# Antibody Fv variants against a Paraburkholderia lipocalin-like protein

The Fv covers a short helix, neighbouring strands and several loops of a lipocalin-like domain-containing protein from Paraburkholderia. This surface mixes aromatic side chains with charged and polar ones. All structures and effects described here are computed predictions, not measurements.

Target sequence: MTGHKFFAYVALTLTASASVCAAQTPHATINDFVGNWVVTDVIDYADISGGIPEAKRLLGMTMTITPQSMSFDSETCKPNTGFTVKRIDTLSALKYQFGLRMNETGLPATTVVVDSDNCFAVFRMDANRIVFGWDGIIVRALRDQ

Starting Fv: VH: QVQLQESGPGLVKPSETLSLTCTVSGFSISDYFWHWVRQAPGKGLEWLGVILNTGFTNYNTPFTSRLTISVDTSKNQFSLKLSSVTAADTAVYYCARNDRKTLDHWGQGTLVTVSS VL: EIVLTQSPDFQSVTPKEKVTITCRASQSIITNLHWYQQKPDQSPKLLIKHRSKLQSGIPSRFSGSGSGTDFTLTINSLEAEDAATYYCQQSSLYSTTFGQGTKLEIK

Backbone model:
Amino acid sequence: MTGHKFFAYVALTLTASASVCAAQTPHATINDFVGNWVVTDVIDYADISGGIPEAKRLLGMTMTITPQSMSFDSETCKPNTGFTVKRIDTLSALKYQFGLRMNETGLPATTVVVDSDNCFAVFRMDANRIVFGWDGIIVRALRDQ
Amino acid sequence: QVQLQESGPGLVKPSETLSLTCTVSGFSISDYFWHWVRQAPGKGLEWLGVILNTGFTNYNTPFTSRLTISVDTSKNQFSLKLSSVTAADTAVYYCARNDRKTLDHWGQGTLVTVSS
Amino acid sequence: EIVLTQSPDFQSVTPKEKVTITCRASQSIITNLHWYQQKPDQSPKLLIKHRSKLQSGIPSRFSGSGSGTDFTLTINSLEAEDAATYYCQQSSLYSTTFGQGTKLEIK
Repeated sequence: MTGHKFFAYVALTLTASASVCAAQTPHATINDFVGNWVVTDVIDYADISGGIPEAKRLLGMTMTITPQSMSFDSETCKPNTGFTVKRIDTLSALKYQFGLRMNETGLPATTVVVDSDNCFAVFRMDANRIVFGWDGIIVRALRDQ
Repeated sequence: QVQLQESGPGLVKPSETLSLTCTVSGFSISDYFWHWVRQAPGKGLEWLGVILNTGFTNYNTPFTSRLTISVDTSKNQFSLKLSSVTAADTAVYYCARNDRKTLDHWGQGTLVTVSS
Repeated sequence: EIVLTQSPDFQSVTPKEKVTITCRASQSIITNLHWYQQKPDQSPKLLIKHRSKLQSGIPSRFSGSGSGTDFTLTINSLEAEDAATYYCQQSSLYSTTFGQGTKLEIK
């Protein structure tokens, strides 16, 4: 165990860290949302219709986000003007979109949302979790590995 | 029970500022979000903008440079100002309440004519 | 920007007939479509929300359907009081768009 071999390994680690740092911009972008997201939880109901059977059907389904599209439940939307990523007040957005009076979603007080002319709004909880509404049912999804 | 009523001058000169107020009764204005919509004579509905209880506003793109929506919670009112008006701004102006991205309650509307 | 195109622009209708009005979105809006009725010299009135859910107090002869880009308002057994202009509406985060309207007149 010599310091020369340890130093060479540390240099490779720094190169990998630089690549990770370059991928993390100061502002959130659509790339933070790109991927496959599996619905793990039903958080709440924005509408009293649909109920438990529809909520159970959504569990295990995949939301797929690309830089140009969203796909869920055999529906695909492709906004011509693309996606916009915004920082928003979470409680106001949940109240506006779903009529919720409290934030019980686990979203932070200020969150990042993907917005577009025609797709569902998708809210970022953290690096591996998103929240979105589908037919009045509010779900949380985990990044698929 | 919920009533919205638009008020303001019915006649505005070109290049001046159109100013309207919506008075809300039956609910506190700070409990809901509020829209302005207009309709030119014989034409369809045109959304102008929305104001949230945080003071955040979002305006329809053609109006972003001319439109201001504001709220006065002490009077239970919200207001519209549209600057640099032309004859194209002649319309019936409606205020409306937001409920889950729908407009579930509307004022009666007020006609504003832009003419010299 | 989403454009909502209604068809037809105008329709002369006979009482008791089934009437269908369409709204086509320029891109998929999934289920985010709402319908309004505006009678002459009146404010618009919300009829149907989120594609198919009747607003309280709206007669059951009104129904909505569709998804993606193609949506339909149906009036089963039209009544004379249903003569009005009908608008579809799409909403996104903090913004909204209306269709150009469909006017129904009684023959």

Residues are numbered sequentially along each chain, not by an antibody convention. Each mutant is compared with the parent sequence, the best design up to that point.

## Contacts at the target helix and adjacent strand

Heavy-chain H35V is predicted to weaken binding greatly. In CDR-H1, H35 only grazes target Y96, and the mutant cannot be placed on the target with confidence. So marginal a contact does not explain the loss, though the histidine may support the surrounding antibody loops.

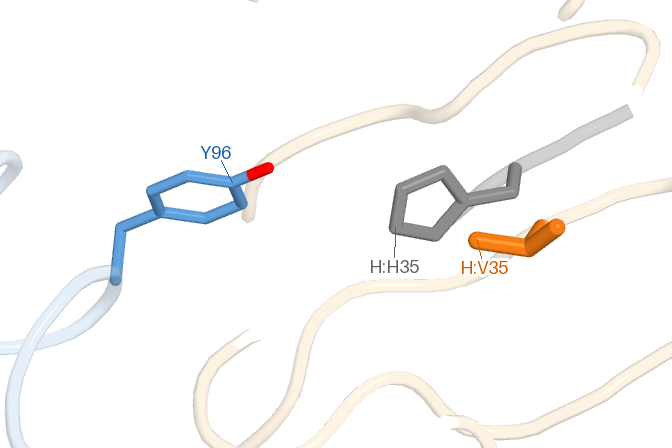
Heavy-chain H35V beside target Y96, with the old side chain in gray, the new one in orange and the target in blue. Here and below, any dashes link polar atoms that lie close in one sampled model; the discussion ignores those that don't recur across predictions.

Light-chain L93H is also predicted to weaken binding greatly. The CDR-L3 leucine rests against target Q97, V113 and D115, whereas the mutant has no reliable bound arrangement. A rigid, polar ring probably fits poorly where the aliphatic side chain sits.

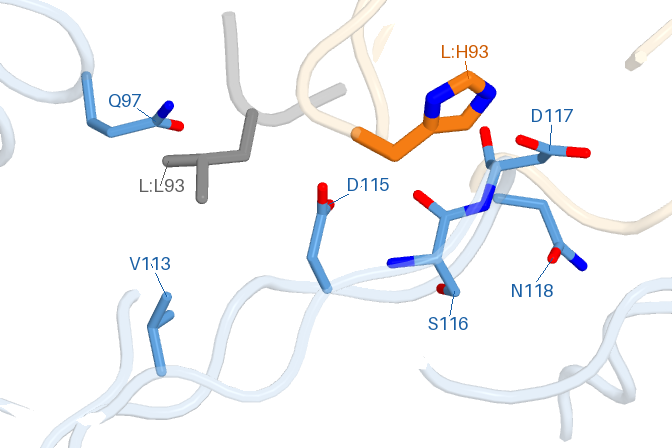
Light-chain L93H, overlaid on the parent pose, with target Q97, V113 and D115 to N118.

## The heavy-chain loops

Heavy-chain N53D is predicted to strengthen binding and is carried forward. The CDR-H2 asparagine hardly reaches target S92 and K95, while aspartate hydrogen-bonds to the serine and forms a salt bridge with the lysine. Adding a complementary charge without extra bulk is the likely benefit. Heavy-chain N98 and R100 also gain hydrogen bonds to the target backbone.

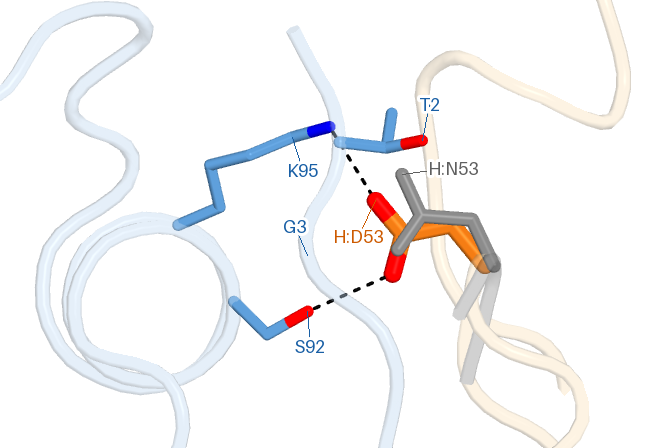
Heavy-chain N53D with target S92 and K95.

Heavy-chain F56W leaves predicted binding about the same and is not retained. Neither aromatic side chain makes a lasting target contact from this CDR-H2 position.

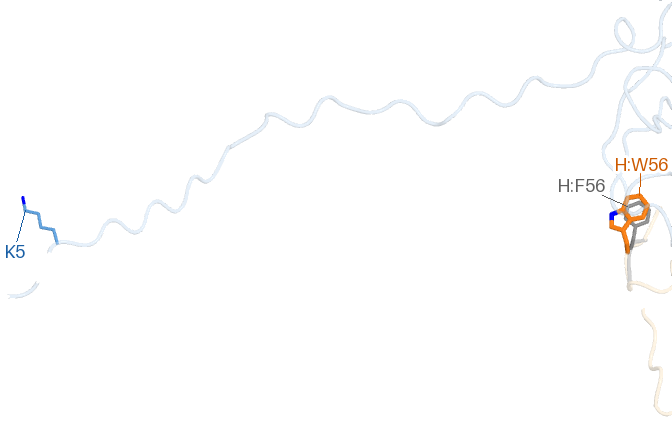
Heavy-chain F56W with target K5.

Heavy-chain Y32E is predicted to strengthen binding greatly and enters the parent sequence. In CDR-H1, tyrosine lies against target R101, and glutamate turns that contact into a salt bridge. Charge pairing again offers a plausible explanation.

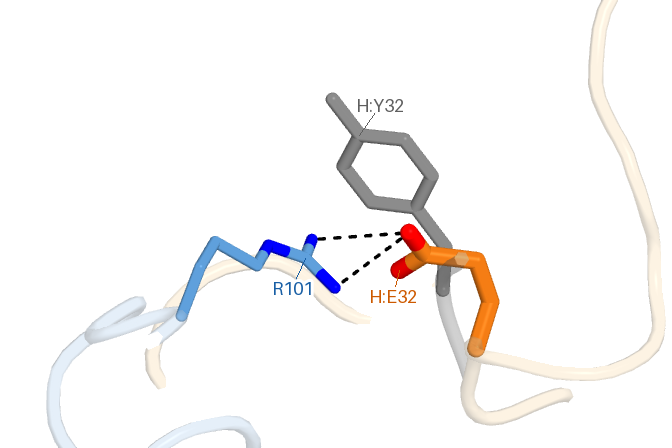
Heavy-chain Y32E with target R101.

Heavy-chain E32Y/F33P/R100G/K101M is predicted to strengthen binding and becomes the parent sequence. Restoring heavy-chain Y32 gives up the salt bridge to target R101, while proline keeps the phenylalanine's contacts with target K95 and Y96. In CDR-H3, arginine had paired with target D47 and lain against F98, whereas glycine only skims target K95 to G99. Methionine preserves the lysine's backbone hydrogen bond to target Y96 and its packing against Q97, but not its hydrogen bond to Q97. These contacts do not readily explain the gain, and no single mutation can take the credit.

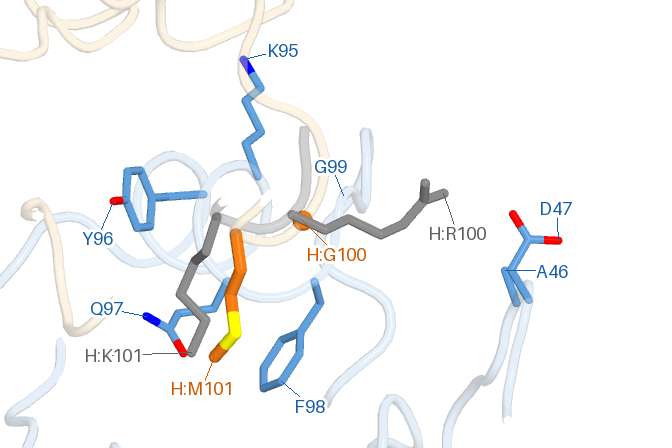
Heavy-chain R100G/K101M with target D47 and K95 to G99.

## CDR-H3 and CDR-L3 around the helix

With heavy-chain D99G, predicted binding is essentially unchanged, and the parent sequence stands. Both aspartate and glycine make only glancing contact with target G99, so this CDR-H3 side chain appears to contribute little.

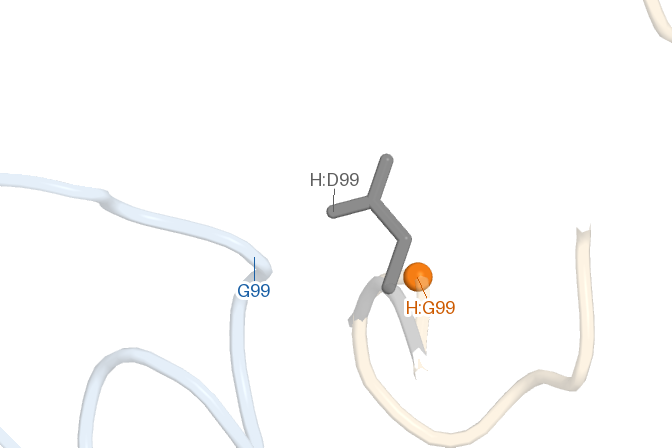
Heavy-chain D99G with target G99.

Light-chain S91L is predicted to weaken binding. The CDR-L3 serine hydrogen-bonds to target Y96, which leucine merely brushes, and light-chain Y94 loses its packing against target A93. Leucine's side chain cannot form the hydrogen bond, and its bulk may disturb the loop.

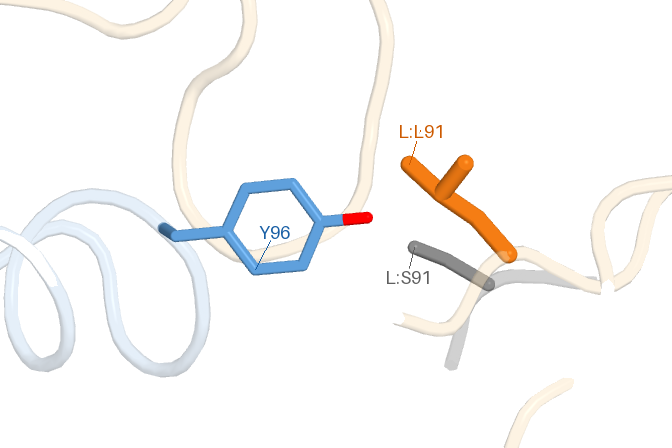
Light-chain S91L with target Y96.

Heavy-chain G100N is predicted to weaken binding sharply. Asparagine settles against target F98, which glycine scarcely contacts, but heavy-chain D53 loses its hydrogen bond to target S92 and heavy-chain T54 leaves target D89. The side chain may shift how the heavy chain sits. Earlier parents accommodate arginine here, so the preference for glycine could depend on the neighbouring residues.

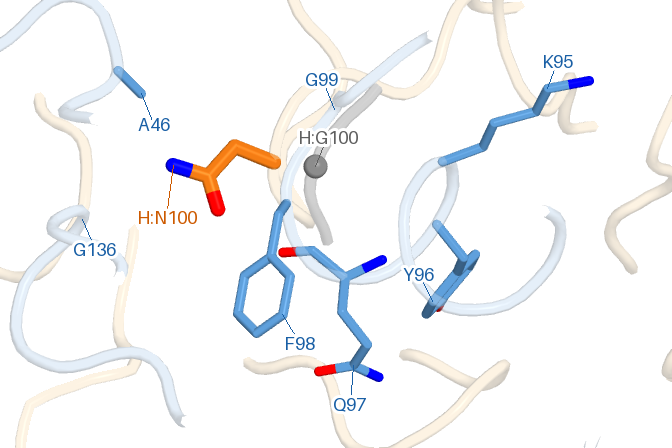
Heavy-chain G100N with target A46, K95 to G99 and G136.

## The first and second CDRs

Light-chain K53Y has little effect on predicted binding and is not kept. The CDR-L2 lysine contacts target I48, and tyrosine extends this to target S49 and D135, with a hydrogen bond to the latter. The added contacts bring no evident advantage.

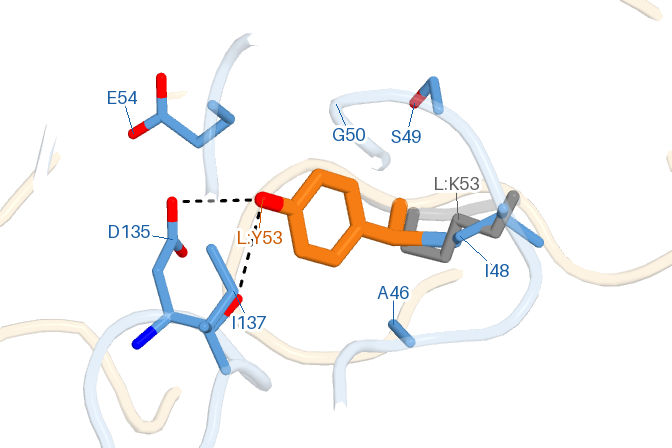
Light-chain K53Y with target I48, S49 and D135.

For heavy-chain D31E, predicted binding again matches that of the parent sequence, which is retained. A faint contact with target K95 gives way to a backbone hydrogen bond to target R101, an interaction that does not obviously need the longer side chain.

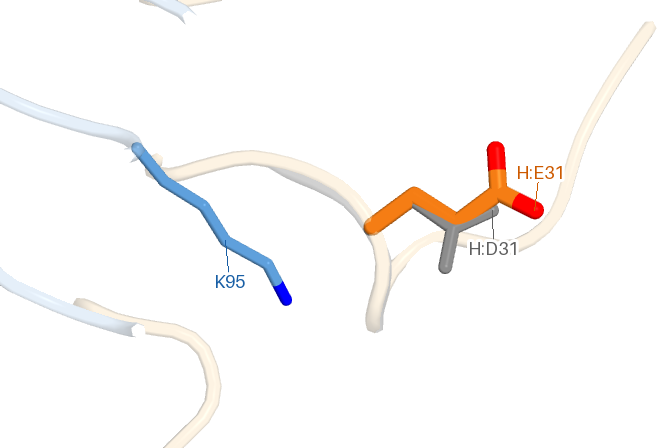
Heavy-chain D31E with target K95.

Heavy-chain L52F combined with light-chain S28K/T31F/K53G leaves predicted binding about level and is not adopted. Heavy-chain F52 lies more fully against target S92 and Y96 than leucine does. Light-chain K28 exchanges serine's contact with target C77 for a salt bridge to E75 and a hydrogen bond to the T76 backbone. Light-chain F31 still meets target W134 and D135 but lacks threonine's hydrogen bond, and light-chain G53 nearly loses target I48. Gains and losses may cancel, although their separate effects are unknown.

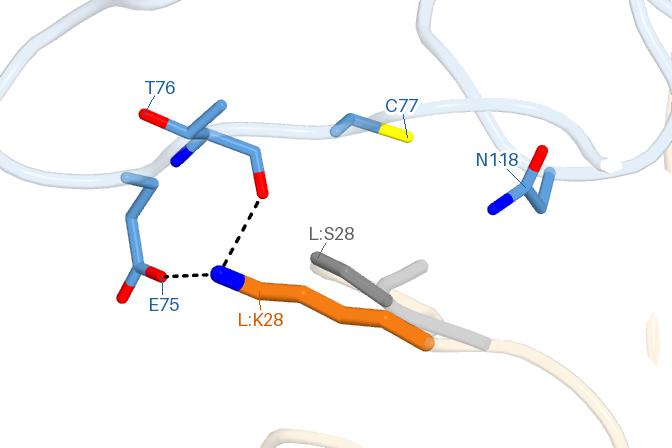
Light-chain S28K with target E75, T76, C77 and N118.

Light-chain Q27N makes no appreciable difference to predicted binding, so glutamine stays. The shorter CDR-L1 amide hydrogen-bonds to the backbone of target K78 instead of to target N80, apparently an even exchange.

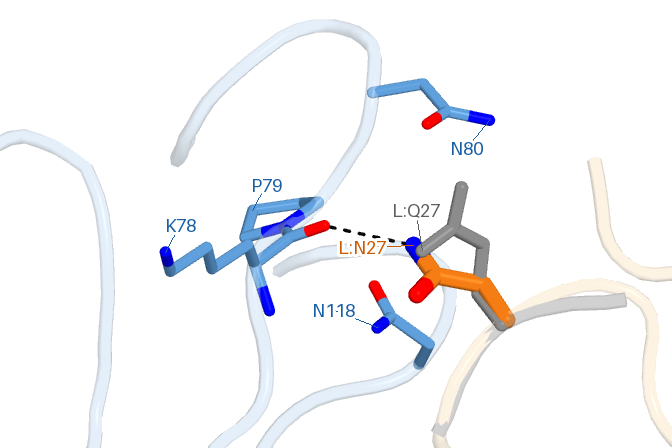
Light-chain Q27N with target K78, P79, N80 and N118.

Light-chain R51H is likewise predicted to be neutral and is not carried forward. The CDR-L2 arginine forms a salt bridge with target D135, which histidine hardly reaches. That pair may add little, or new contacts from light-chain Q27 and heavy-chain M101 may compensate.

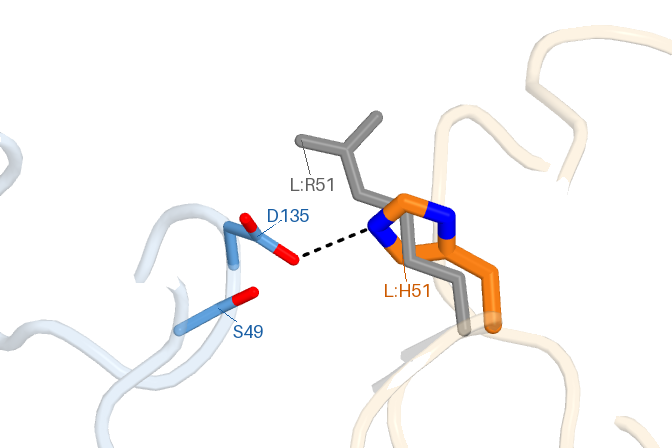
Light-chain R51H with target S49 and D135.

## Around the target's aromatic residues

Heavy-chain D53N/T54G/N98L together with light-chain I30M is predicted to weaken binding. The CDR-H2 mutations remove the salt bridge to target K95, the hydrogen bond to S92 and the contact with D89. Heavy-chain L98 stays against target Y96 but loses asparagine's hydrogen bond to its backbone. Light-chain M30 adds target W134 to isoleucine's contacts with C77 and F120. Reversing heavy-chain N53D probably contributes, given its earlier effect alone, but this mutant does not separate the causes.

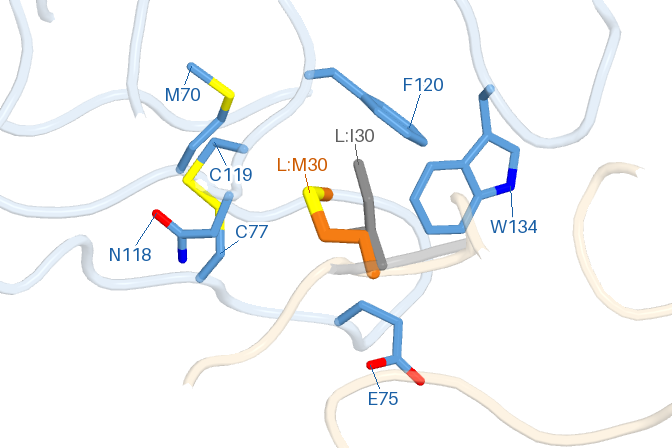
Light-chain I30M with target C77, F120 and W134.

Heavy-chain M101Y leaves predicted binding much as it is, and methionine is retained. Tyrosine keeps the backbone hydrogen bond to target Y96 and the contact with Q97. It also packs against target Y96, while light-chain S91 loses its hydrogen bond to that residue, so the changes may offset each other.

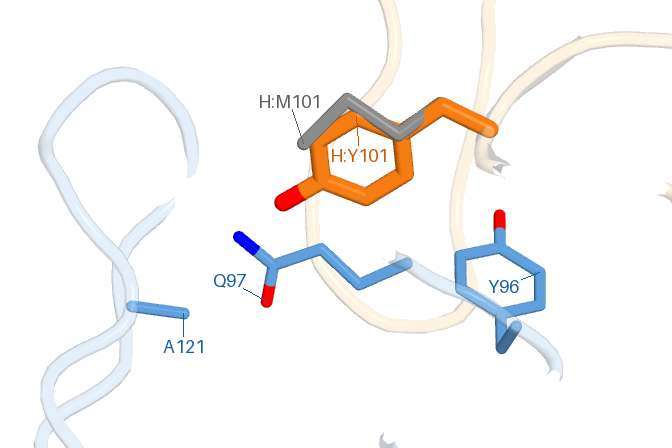
Heavy-chain M101Y with target Y96, Q97 and A121.

## The whole interface

The best design carries heavy-chain F33P/N53D/R100G/K101M with an unchanged light chain, and is predicted to bind far more strongly than the starting Fv.

Its sequence is: VH: QVQLQESGPGLVKPSETLSLTCTVSGFSISDYPWHWVRQAPGKGLEWLGVILDTGFTNYNTPFTSRLTISVDTSKNQFSLKLSSVTAADTAVYYCARNDGMTLDHWGQGTLVTVSS VL: EIVLTQSPDFQSVTPKEKVTITCRASQSIITNLHWYQQKPDQSPKLLIKHRSKLQSGIPSRFSGSGSGTDFTLTINSLEAEDAATYYCQQSSLYSTTFGQGTKLEIK

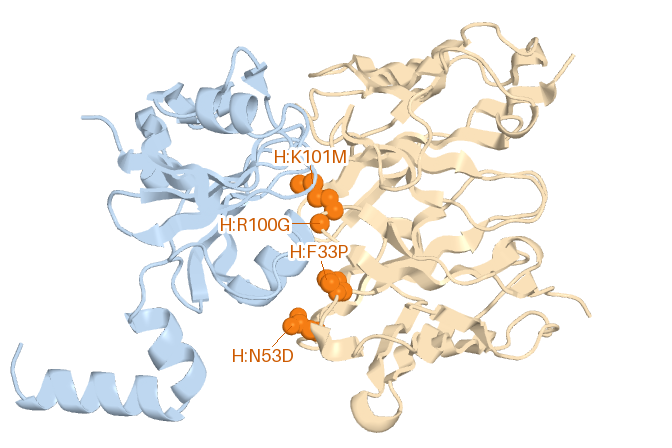
The final complex, with the target in pale blue, the Fv in pale orange and side chains that differ from the start as orange spheres.

The predictions favor a binder that surrounds the target helix at S92 to Q97 with both chains. Acidic side chains suit the basic residues there and nearby: heavy-chain D53 pairs with target K95, and heavy-chain E32 can pair with target R101, although the best design does without it. Around target Y96, the favored arrangement has histidine at heavy-chain 35, a small polar residue at light-chain 91 and, less certainly, asparagine at heavy-chain 98. Light-chain 93 is better served by aliphatic leucine than by histidine. Heavy-chain P33, G100 and M101 are supported as a set, with position 101 bonding through its backbone and accepting tyrosine as well.

CDR-L1 and CDR-L2 extend the interface over target C77, N118, F120 and D135, but the extra contacts tried there yield no predicted gain. The predictions argue against valine at heavy-chain 35, asparagine in place of heavy-chain G100, a bulky nonpolar residue at light-chain 91, and loss of the negative charge facing target K95.